Antibody Fv designs against a PadR family regulator

The target was a PadR family transcriptional regulator from a Chloroflexota bacterium, possibly just one domain of it.

Target sequence: MSRSRLFSRPGASLTTSAFYILLSLSLQDRHGYDILKDVTLSSAGRVKVGPGTLYTTLKRLLDVGLIIEVEGRVDSERDDSRRRYYRLTGQGRAELAAELERMEHALKLARTRRARPAQ

Starting Fv: VH: EVQLQESGAELVRPGTSVKMSCKAAGYTFTDYDMGWVKQRPGHGLEWIGDIMTFVGEANYNEKFKGKATLTADTSSSTAYMQLSSLTSEDSALYYCARGLNGDAFGFEYWGQGTLVTVSA VL: DIVMTQSPASLSASVGETVTITCRASENIEDFLTWYQQKQGKSPQLLVYNADNLEEGVPSRFSGSGSGTQFSLKINSLQPEDFGSYYCQHMGDDTTTFGTGTKLEIK

Predicted starting complex, target first:
Amino acid sequence: MSRSRLFSRPGASLTTSAFYILLSLSLQDRHGYDILKDVTLSSAGRVKVGPGTLYTTLKRLLDVGLIIEVEGRVDSERDDSRRRYYRLTGQGRAELAAELERMEHALKLARTRRARPAQ
Amino acid sequence: EVQLQESGAELVRPGTSVKMSCKAAGYTFTDYDMGWVKQRPGHGLEWIGDIMTFVGEANYNEKFKGKATLTADTSSSTAYMQLSSLTSEDSALYYCARGLNGDAFGFEYWGQGTLVTVSA
Amino acid sequence: DIVMTQSPASLSASVGETVTITCRASENIEDFLTWYQQKQGKSPQLLVYNADNLEEGVPSRFSGSGSGTQFSLKINSLQPEDFGSYYCQHMGDDTTTFGTGTKLEIK
């Protein structure tokens, strides 16, 4: 049964924004703008998460428990006292791992199909 | 303490260009976007554009595409705006303003403004 | 393309009164709405971010509310230092739009 919308329901698959946010947090706890900067740099500018999309996605990820807010690794600077830091949860790590496995499987299929003589 | 110091007032002729600066201090320049805002008497606040300082990419209000050019120099922690093909409509006070960090939106710190007067 | 319309454009009030300024967006902007105060001859100052979060150092007599297309800034017990101009702002992914402004004058 081919139903592309079955994969857009909550928890079925990650949106591009959600995936890159979780991937960024898999390395370390980060505050919002640090996540945005990391996503832009790590994708070589191919994926840009706008500020509005970032904030909305963070709220949703918090609500479903894929990330949590933590007390930051704030230095002594007063500006940093208002930053919210986020951490990937165990549930978030599991969701990221499942998504990476789907991507690896798709890549493997593509390479197999490209290497095959026409049949 | 966060400070945004803008360049001084400019008196310029129509058809010319002007480049103004916004020097940032008291924070890591590449951790925040820098916005630019126009204010004319009777016209309120008008967003021109902002620049992602860490990569130097800018987003523009469509009205200002071709008029304004935003750049940033990370080595000097300075943002720049150039206005081209000046007309009397460009006479205004121009602010630079630093965006909020990631999970809140708005301009938290503002420069003092650069007054541009376009006069024949 | 989002239009941000404030009302009233001008308001006269006495010290101690409570006032409400409204901001309407031409389309749903969720809670991506910011309020600024600008005193005469000064740069704007952020009051409220994300519709209802008070900026650090802003007196608690200020409060923001609303979501979607209709937003309000309420000022309880006006003080002499509260007179000036007020602007709402939407910040989206690609664009930012300021409201038309509200001038709050002493009666």

The site spanned the target's helical residues from Gly32 to Leu41 and Pro51 to Lys59, a charged loop from Arg78 to Arg84, and the strand residue Tyr86. Numbering runs sequentially along each chain, not by an antibody scheme. All structures and binding changes came from a computational model, and none was measured. Each mutant was compared with the parent, the best design at that point.

With heavy Tyr27 to His, Tyr32 to Leu and Phe105 to Tyr, the predicted bond with the target was far weaker than in the parent. Heavy Tyr32 had hydrogen-bonded to target Arg83, Phe105 had rested on target Pro51, Gly52 and Tyr55, and Tyr27 had grazed target Asp79. The mutant could not be placed reliably, so its contacts offered no explanation.

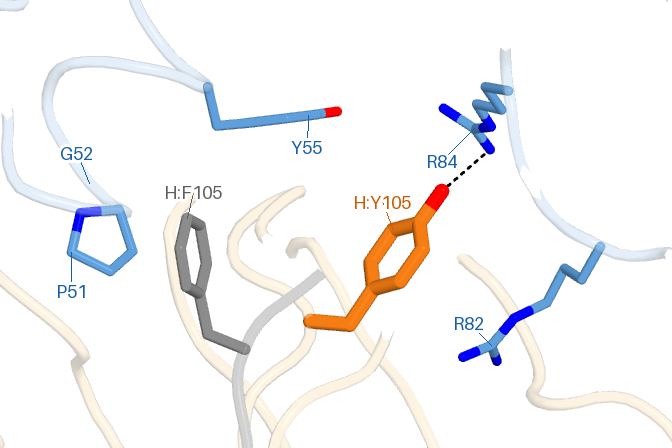
Heavy Phe105 (old, gray) to Tyr (new, orange), with target Pro51, Gly52 and Tyr55 in blue. In every panel, a dashed line is a polar contact in that particular model; the text goes by what most predictions agree on, which may be fewer bonds.

The light Phe32 to Ile mutant was a keeper, predicted to bind better, and became the parent. In CDR-L1, Phe had lain against target Tyr55 and Thr56, whereas Ile kept only Tyr55. Light Asp31 gained packing and a hydrogen bond with that tyrosine, while light Asn50 lost its packing there. The smaller, branched side chain may have let the loop settle around Tyr55.

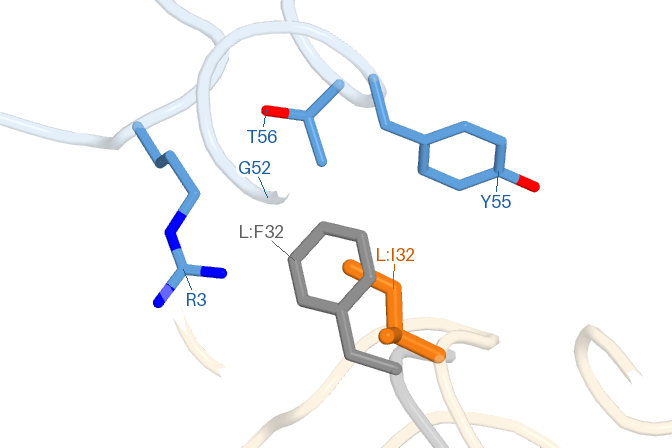
Light Phe32 to Ile, with target Gly52, Tyr55 and Thr56.

Heavy Gly26 to Arg, Glu57 to Thr and Phe105 to Pro: a better predicted binder, and the new parent. Pro in CDR-H3 still covered target Pro51 and Tyr55, Thr gave up a salt bridge to target Lys48, and Arg only brushed target Arg78. Light Glu30 now paired with target Arg60, while light Asn50 and Met91 packed against target Tyr55 and Pro51, respectively. A compact proline may have let the light chain approach, though no swap was isolated.

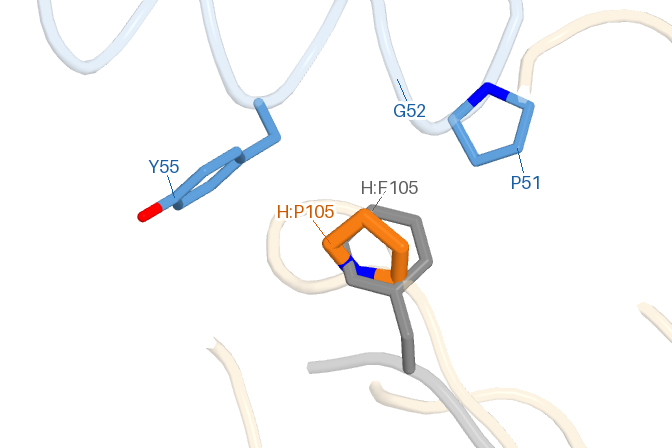
Heavy Phe105 to Pro, with target Pro51, Gly52 and Tyr55.

Swapped into the parent, heavy Thr30 to Ile and Tyr32 to Trp impaired predicted binding. Ile, like Thr, hardly reached target Tyr33 and Lys37. Trp leaned on target Arg83, which this parent's Tyr only skimmed. The added contact did not explain the loss.

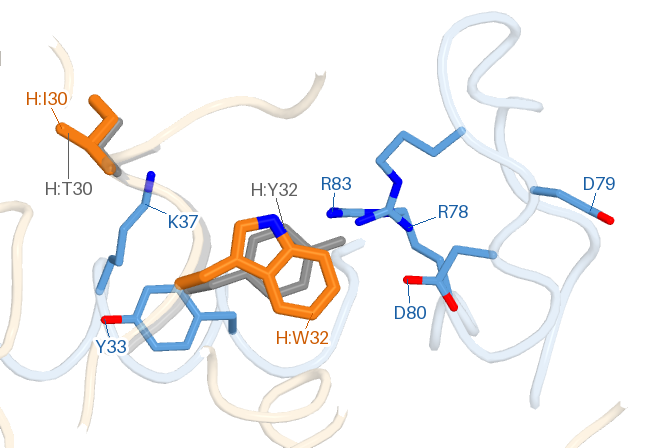
Heavy Tyr32 to Trp and Thr30 to Ile, with target Tyr33, Lys37 and Arg83.

Note on heavy Arg26 to Tyr, heavy Tyr109 to Glu and light Glu30 to Ser: predicted binding went down. Position 26 gained a backbone hydrogen bond to target Arg78. However, position 109 lost its packing and hydrogen bond with target Asp79, an acid likely to repel Glu, and Ser lost the salt bridge to target Arg60. These losses probably outweighed the gain.

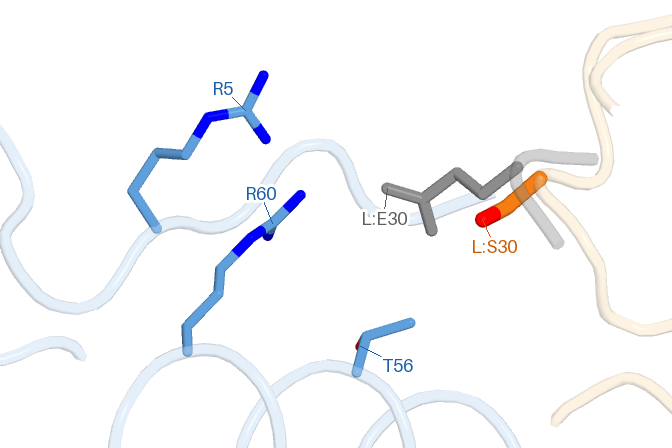
Light Glu30 to Ser, with target Thr56 and Arg60.

In the heavy Asp31 to Asn mutant, the modelled bond was about as strong as in the parent, which was retained. Asp in CDR-H1 had formed salt bridges with target Lys37 and Arg83. The similarly sized but neutral Asn hydrogen-bonded to Lys37, and a new salt bridge between heavy Asp103 and target Arg84 may have made up the difference.

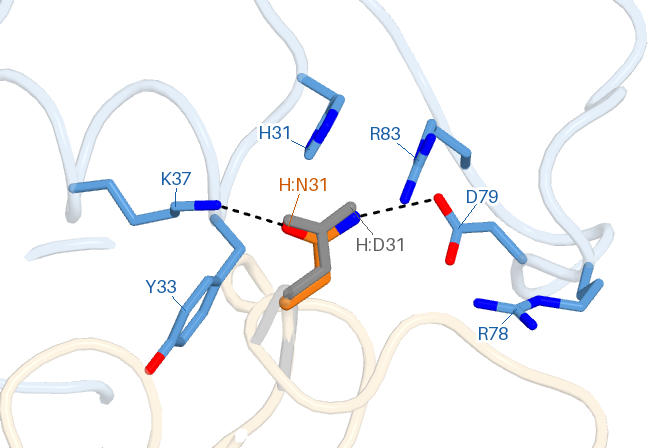
Heavy Asp31 to Asn, with target Lys37 and Arg83.

The mutant with heavy Tyr32 to Val and light Ile32 to Phe was dropped, with far worse predicted binding. Val lost Tyr's faint contact with target Arg83. Phe traded target Gly52 for Thr56, and light Asp31 lost its hold on target Tyr55. This reversed the earlier gain from Ile, although Val may have shared the blame.

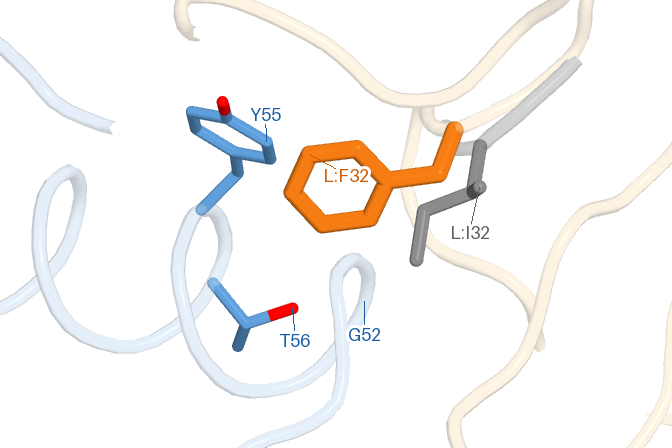
Light Ile32 to Phe, with target Gly52, Tyr55 and Thr56.

Heavy Thr28 to Tyr, heavy Phe54 to Leu and light Asp31 to Arg: a far worse predicted binder. No dependable pose emerged. In the parent, Thr28 had no stable contact, Phe54 in CDR-H2 covered target Lys37, Thr40 and Leu41, and light Asp31 held target Tyr55 and Lys59. A smaller hydrophobic group and a positive charge facing Lys59 were both plausible causes.

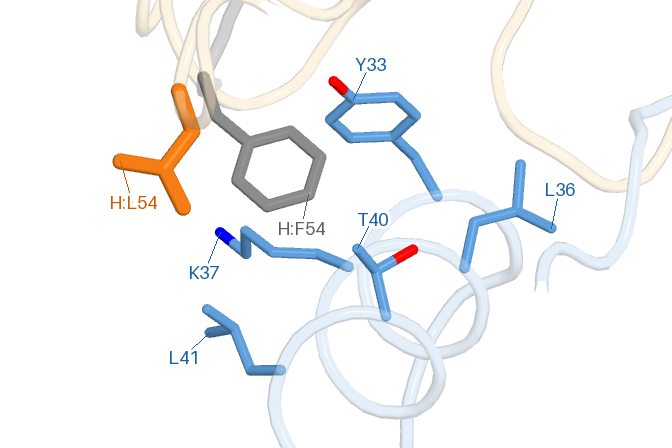
Heavy Phe54 to Leu, with target Lys37, Thr40 and Leu41.

Introduced into the parent, heavy Asp31 to His impaired modelled binding. His packed against target His31 and hydrogen-bonded to target Arg83, but both salt bridges disappeared. Since Asn had been tolerated, lost charge alone seemed an insufficient explanation. The bulkier ring, or losing the link to target Lys37, may have mattered more.

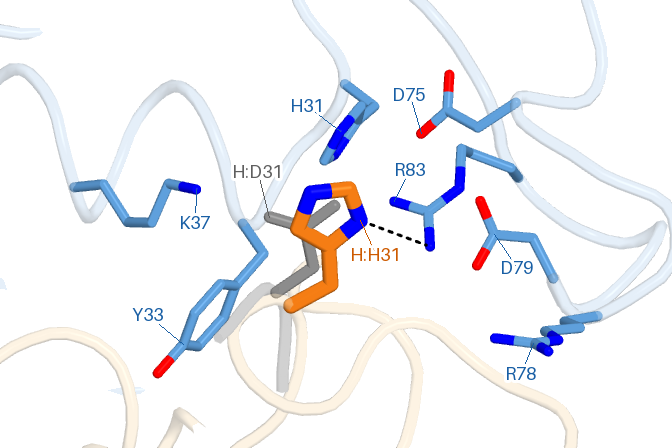
Heavy Asp31 to His, with target His31, Lys37 and Arg83.

Note on heavy Ala104 to Ser, heavy Glu108 to Asp and light Met91 to Glu: computed binding fell. Neither residue at 104 engaged the target steadily, and Asp108 preserved the salt bridge to target Arg82. Glu91 still met target Pro51, but light Asp93 lost its hydrogen bond to the backbone of target Gly52. Placing a charge against the nonpolar proline may have been costly.

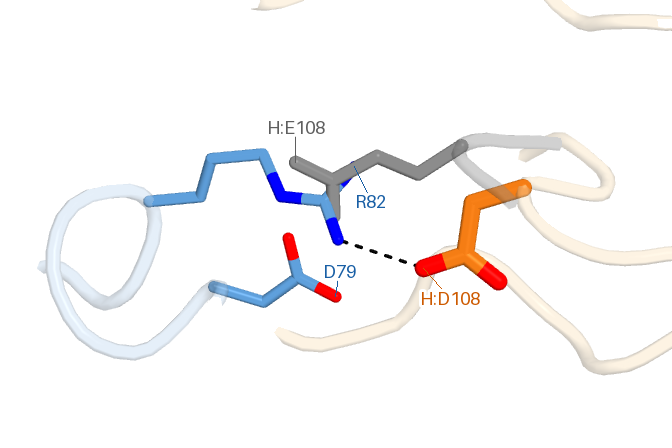
Heavy Glu108 to Asp, with target Asp79 and Arg82.

With heavy Met52 to Leu and light Ile32 to Leu, the predicted bond was weaker than in the parent. Met had packed against target Leu36, which the shorter Leu scarcely reached. Light Leu32 kept target Gly52 and Tyr55 and added Thr56, a contact Phe had also made. Either lost reach or altered branching could have been responsible.

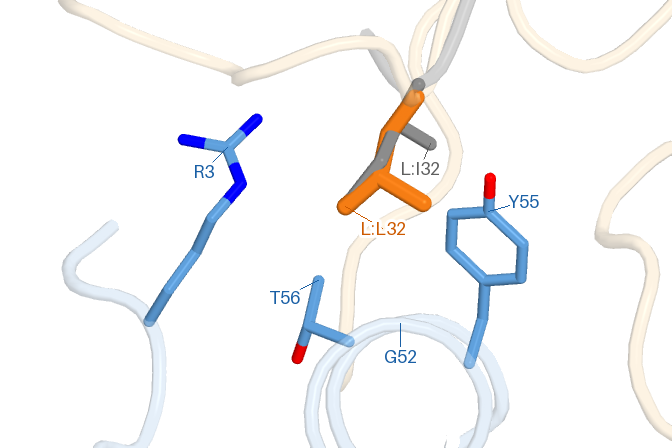
Light Ile32 to Leu, with target Gly52, Tyr55 and Thr56.

The mutant with heavy Gly102 to Ala, heavy Asp103 to Phe and light Glu30 to Gln was discarded, being predicted to bind far worse. Ala pressed on target Gly32 and Leu54, which Gly had only grazed. Phe lay against target Tyr55, Lys59, Leu62 and Arg84, giving up Asp's contact with target Gly32 and hydrogen bond to target Tyr86. Gln lost the salt bridge to target Arg60. Extra packing apparently could not replace the polar links.

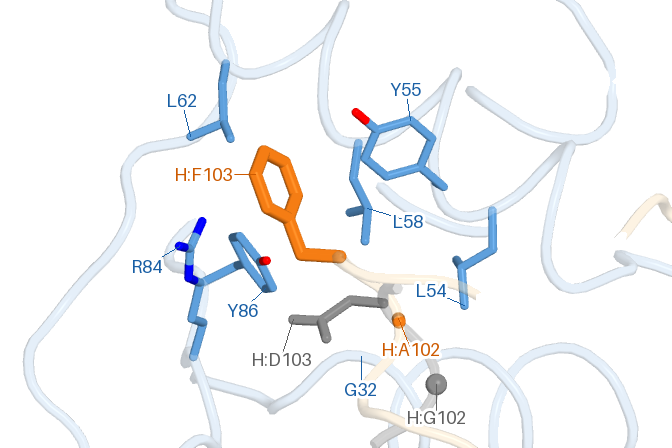
Heavy Asp103 to Phe and Gly102 to Ala, with target Gly32, Leu54, Tyr55 and Tyr86.

Light Glu30 to Arg: a worse predicted binder. The salt bridge to target Arg60 gave way to a positive charge near target Arg5 and Arg60. Repulsion probably outweighed both the new packing on target Thr56 and a new salt bridge between heavy Arg98 and target Asp80.

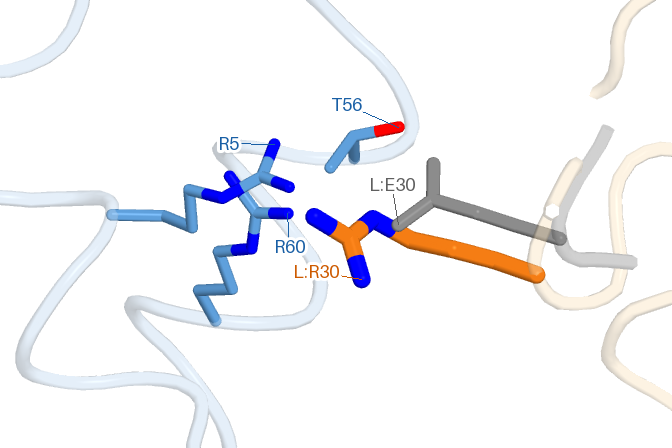
Light Glu30 to Arg, with target Arg5, Thr56 and Arg60.

Swapped into the parent, heavy Gly102 to Leu, heavy Asp103 to Tyr and light Gly92 to Asn greatly impaired predicted binding. Leu contacted target His31, Gly32 and Arg83, while Tyr lay on target Arg84 without the hydrogen bond to target Tyr86. Light position 92 remained at the fringe of target Pro51. Although heavy Arg98 again paired with target Asp80, this part of CDR-H3 seemed to tolerate bulk poorly.

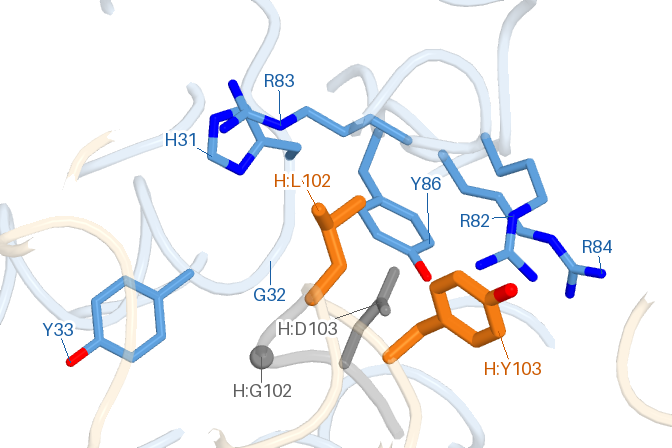
Heavy Asp103 to Tyr and Gly102 to Leu, with target Gly32, Arg83, Arg84 and Tyr86.

Note on heavy Tyr32 to His and Ala104 to Ser: predicted binding went up, and this mutant became the parent. His hydrogen-bonded to target Arg83, where Tyr had made only glancing contact, and heavy Phe54 added packing on target Leu36. Ser, like Ala, had no lasting target contact. The small polar ring was the likelier contributor, but it was not tested alone.

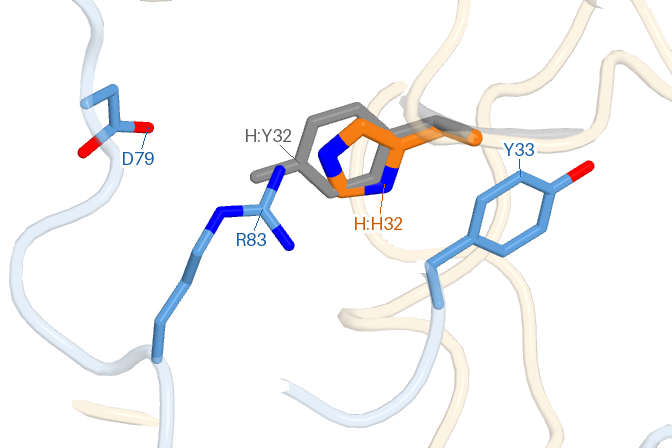
Heavy Tyr32 to His, with target Tyr33 and Arg83.

With heavy Arg26 to Gly and Pro105 to Ile, the modelled bond was weaker than in the parent. Gly lost Arg's faint contacts with target Arg78 and Asp79, and heavy Val2 came away from Asp79. Ile covered target Pro51 and Tyr55 as Pro had, so any cost there may have come from losing proline's backbone rigidity.

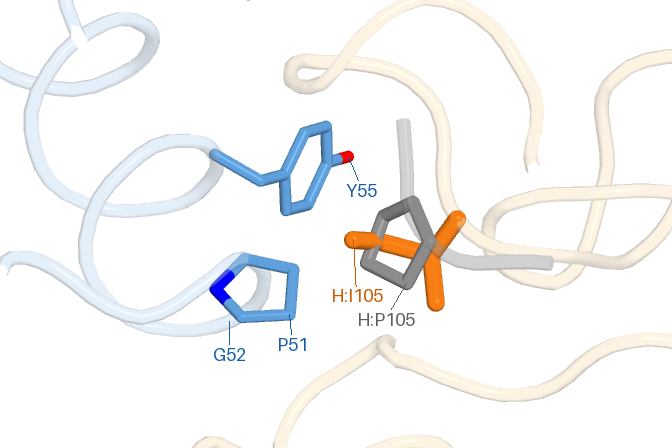
Heavy Pro105 to Ile, with target Pro51, Gly52 and Tyr55.

The best design overall carried heavy Gly26 to Arg, Tyr32 to His, Glu57 to Thr, Ala104 to Ser and Phe105 to Pro, plus light Phe32 to Ile. It was predicted to bind far better than the starting Fv, with moderate confidence in its interface.

Final Fv: VH: EVQLQESGAELVRPGTSVKMSCKAARYTFTDHDMGWVKQRPGHGLEWIGDIMTFVGTANYNEKFKGKATLTADTSSSTAYMQLSSLTSEDSALYYCARGLNGDSPGFEYWGQGTLVTVSA VL: DIVMTQSPASLSASVGETVTITCRASENIEDILTWYQQKQGKSPQLLVYNADNLEEGVPSRFSGSGSGTQFSLKINSLQPEDFGSYYCQHMGDDTTTFGTGTKLEIK

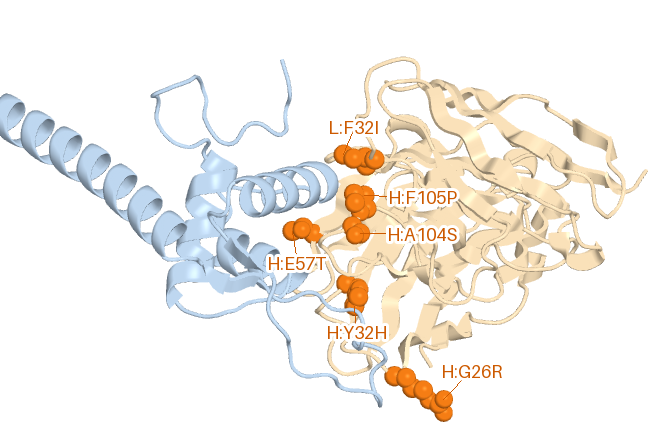
The final complex, with the target pale blue, the binder pale orange and side chains differing from the start as orange spheres.

The predictions favored compact nonpolar residues around target Pro51 and Tyr55: light Ile32 and heavy Pro105, supported by light Met91. Heavy Met52 and Phe54 supplied a long side chain and an aromatic ring against the helix carrying target Leu36.

They also favored acids facing the target's basic residues: light Asp31 at Lys59, and heavy Glu108 and light Glu55 at Arg82. Light Glu30 was best left acidic, although its bridge to target Arg60 was not seen in the final model. Heavy 31 accepted Asp or Asn beside target Lys37. Hydrogen bonds ran from heavy His32, Asp33, Asp103 and Tyr109 to target Arg83, Tyr33, Tyr86 and Asp79, respectively, and from light Asp93 to target Gly52 and Thr53.

Single swaps argued against Phe at light 32, Arg at light 30 and His at heavy 31. Combined swaps, less conclusively, argued against bulk at heavy 102 and 103, Leu, Val or Trp at heavy 32, and charge at light 91. Added packing rarely helped predicted binding when it displaced a polar link.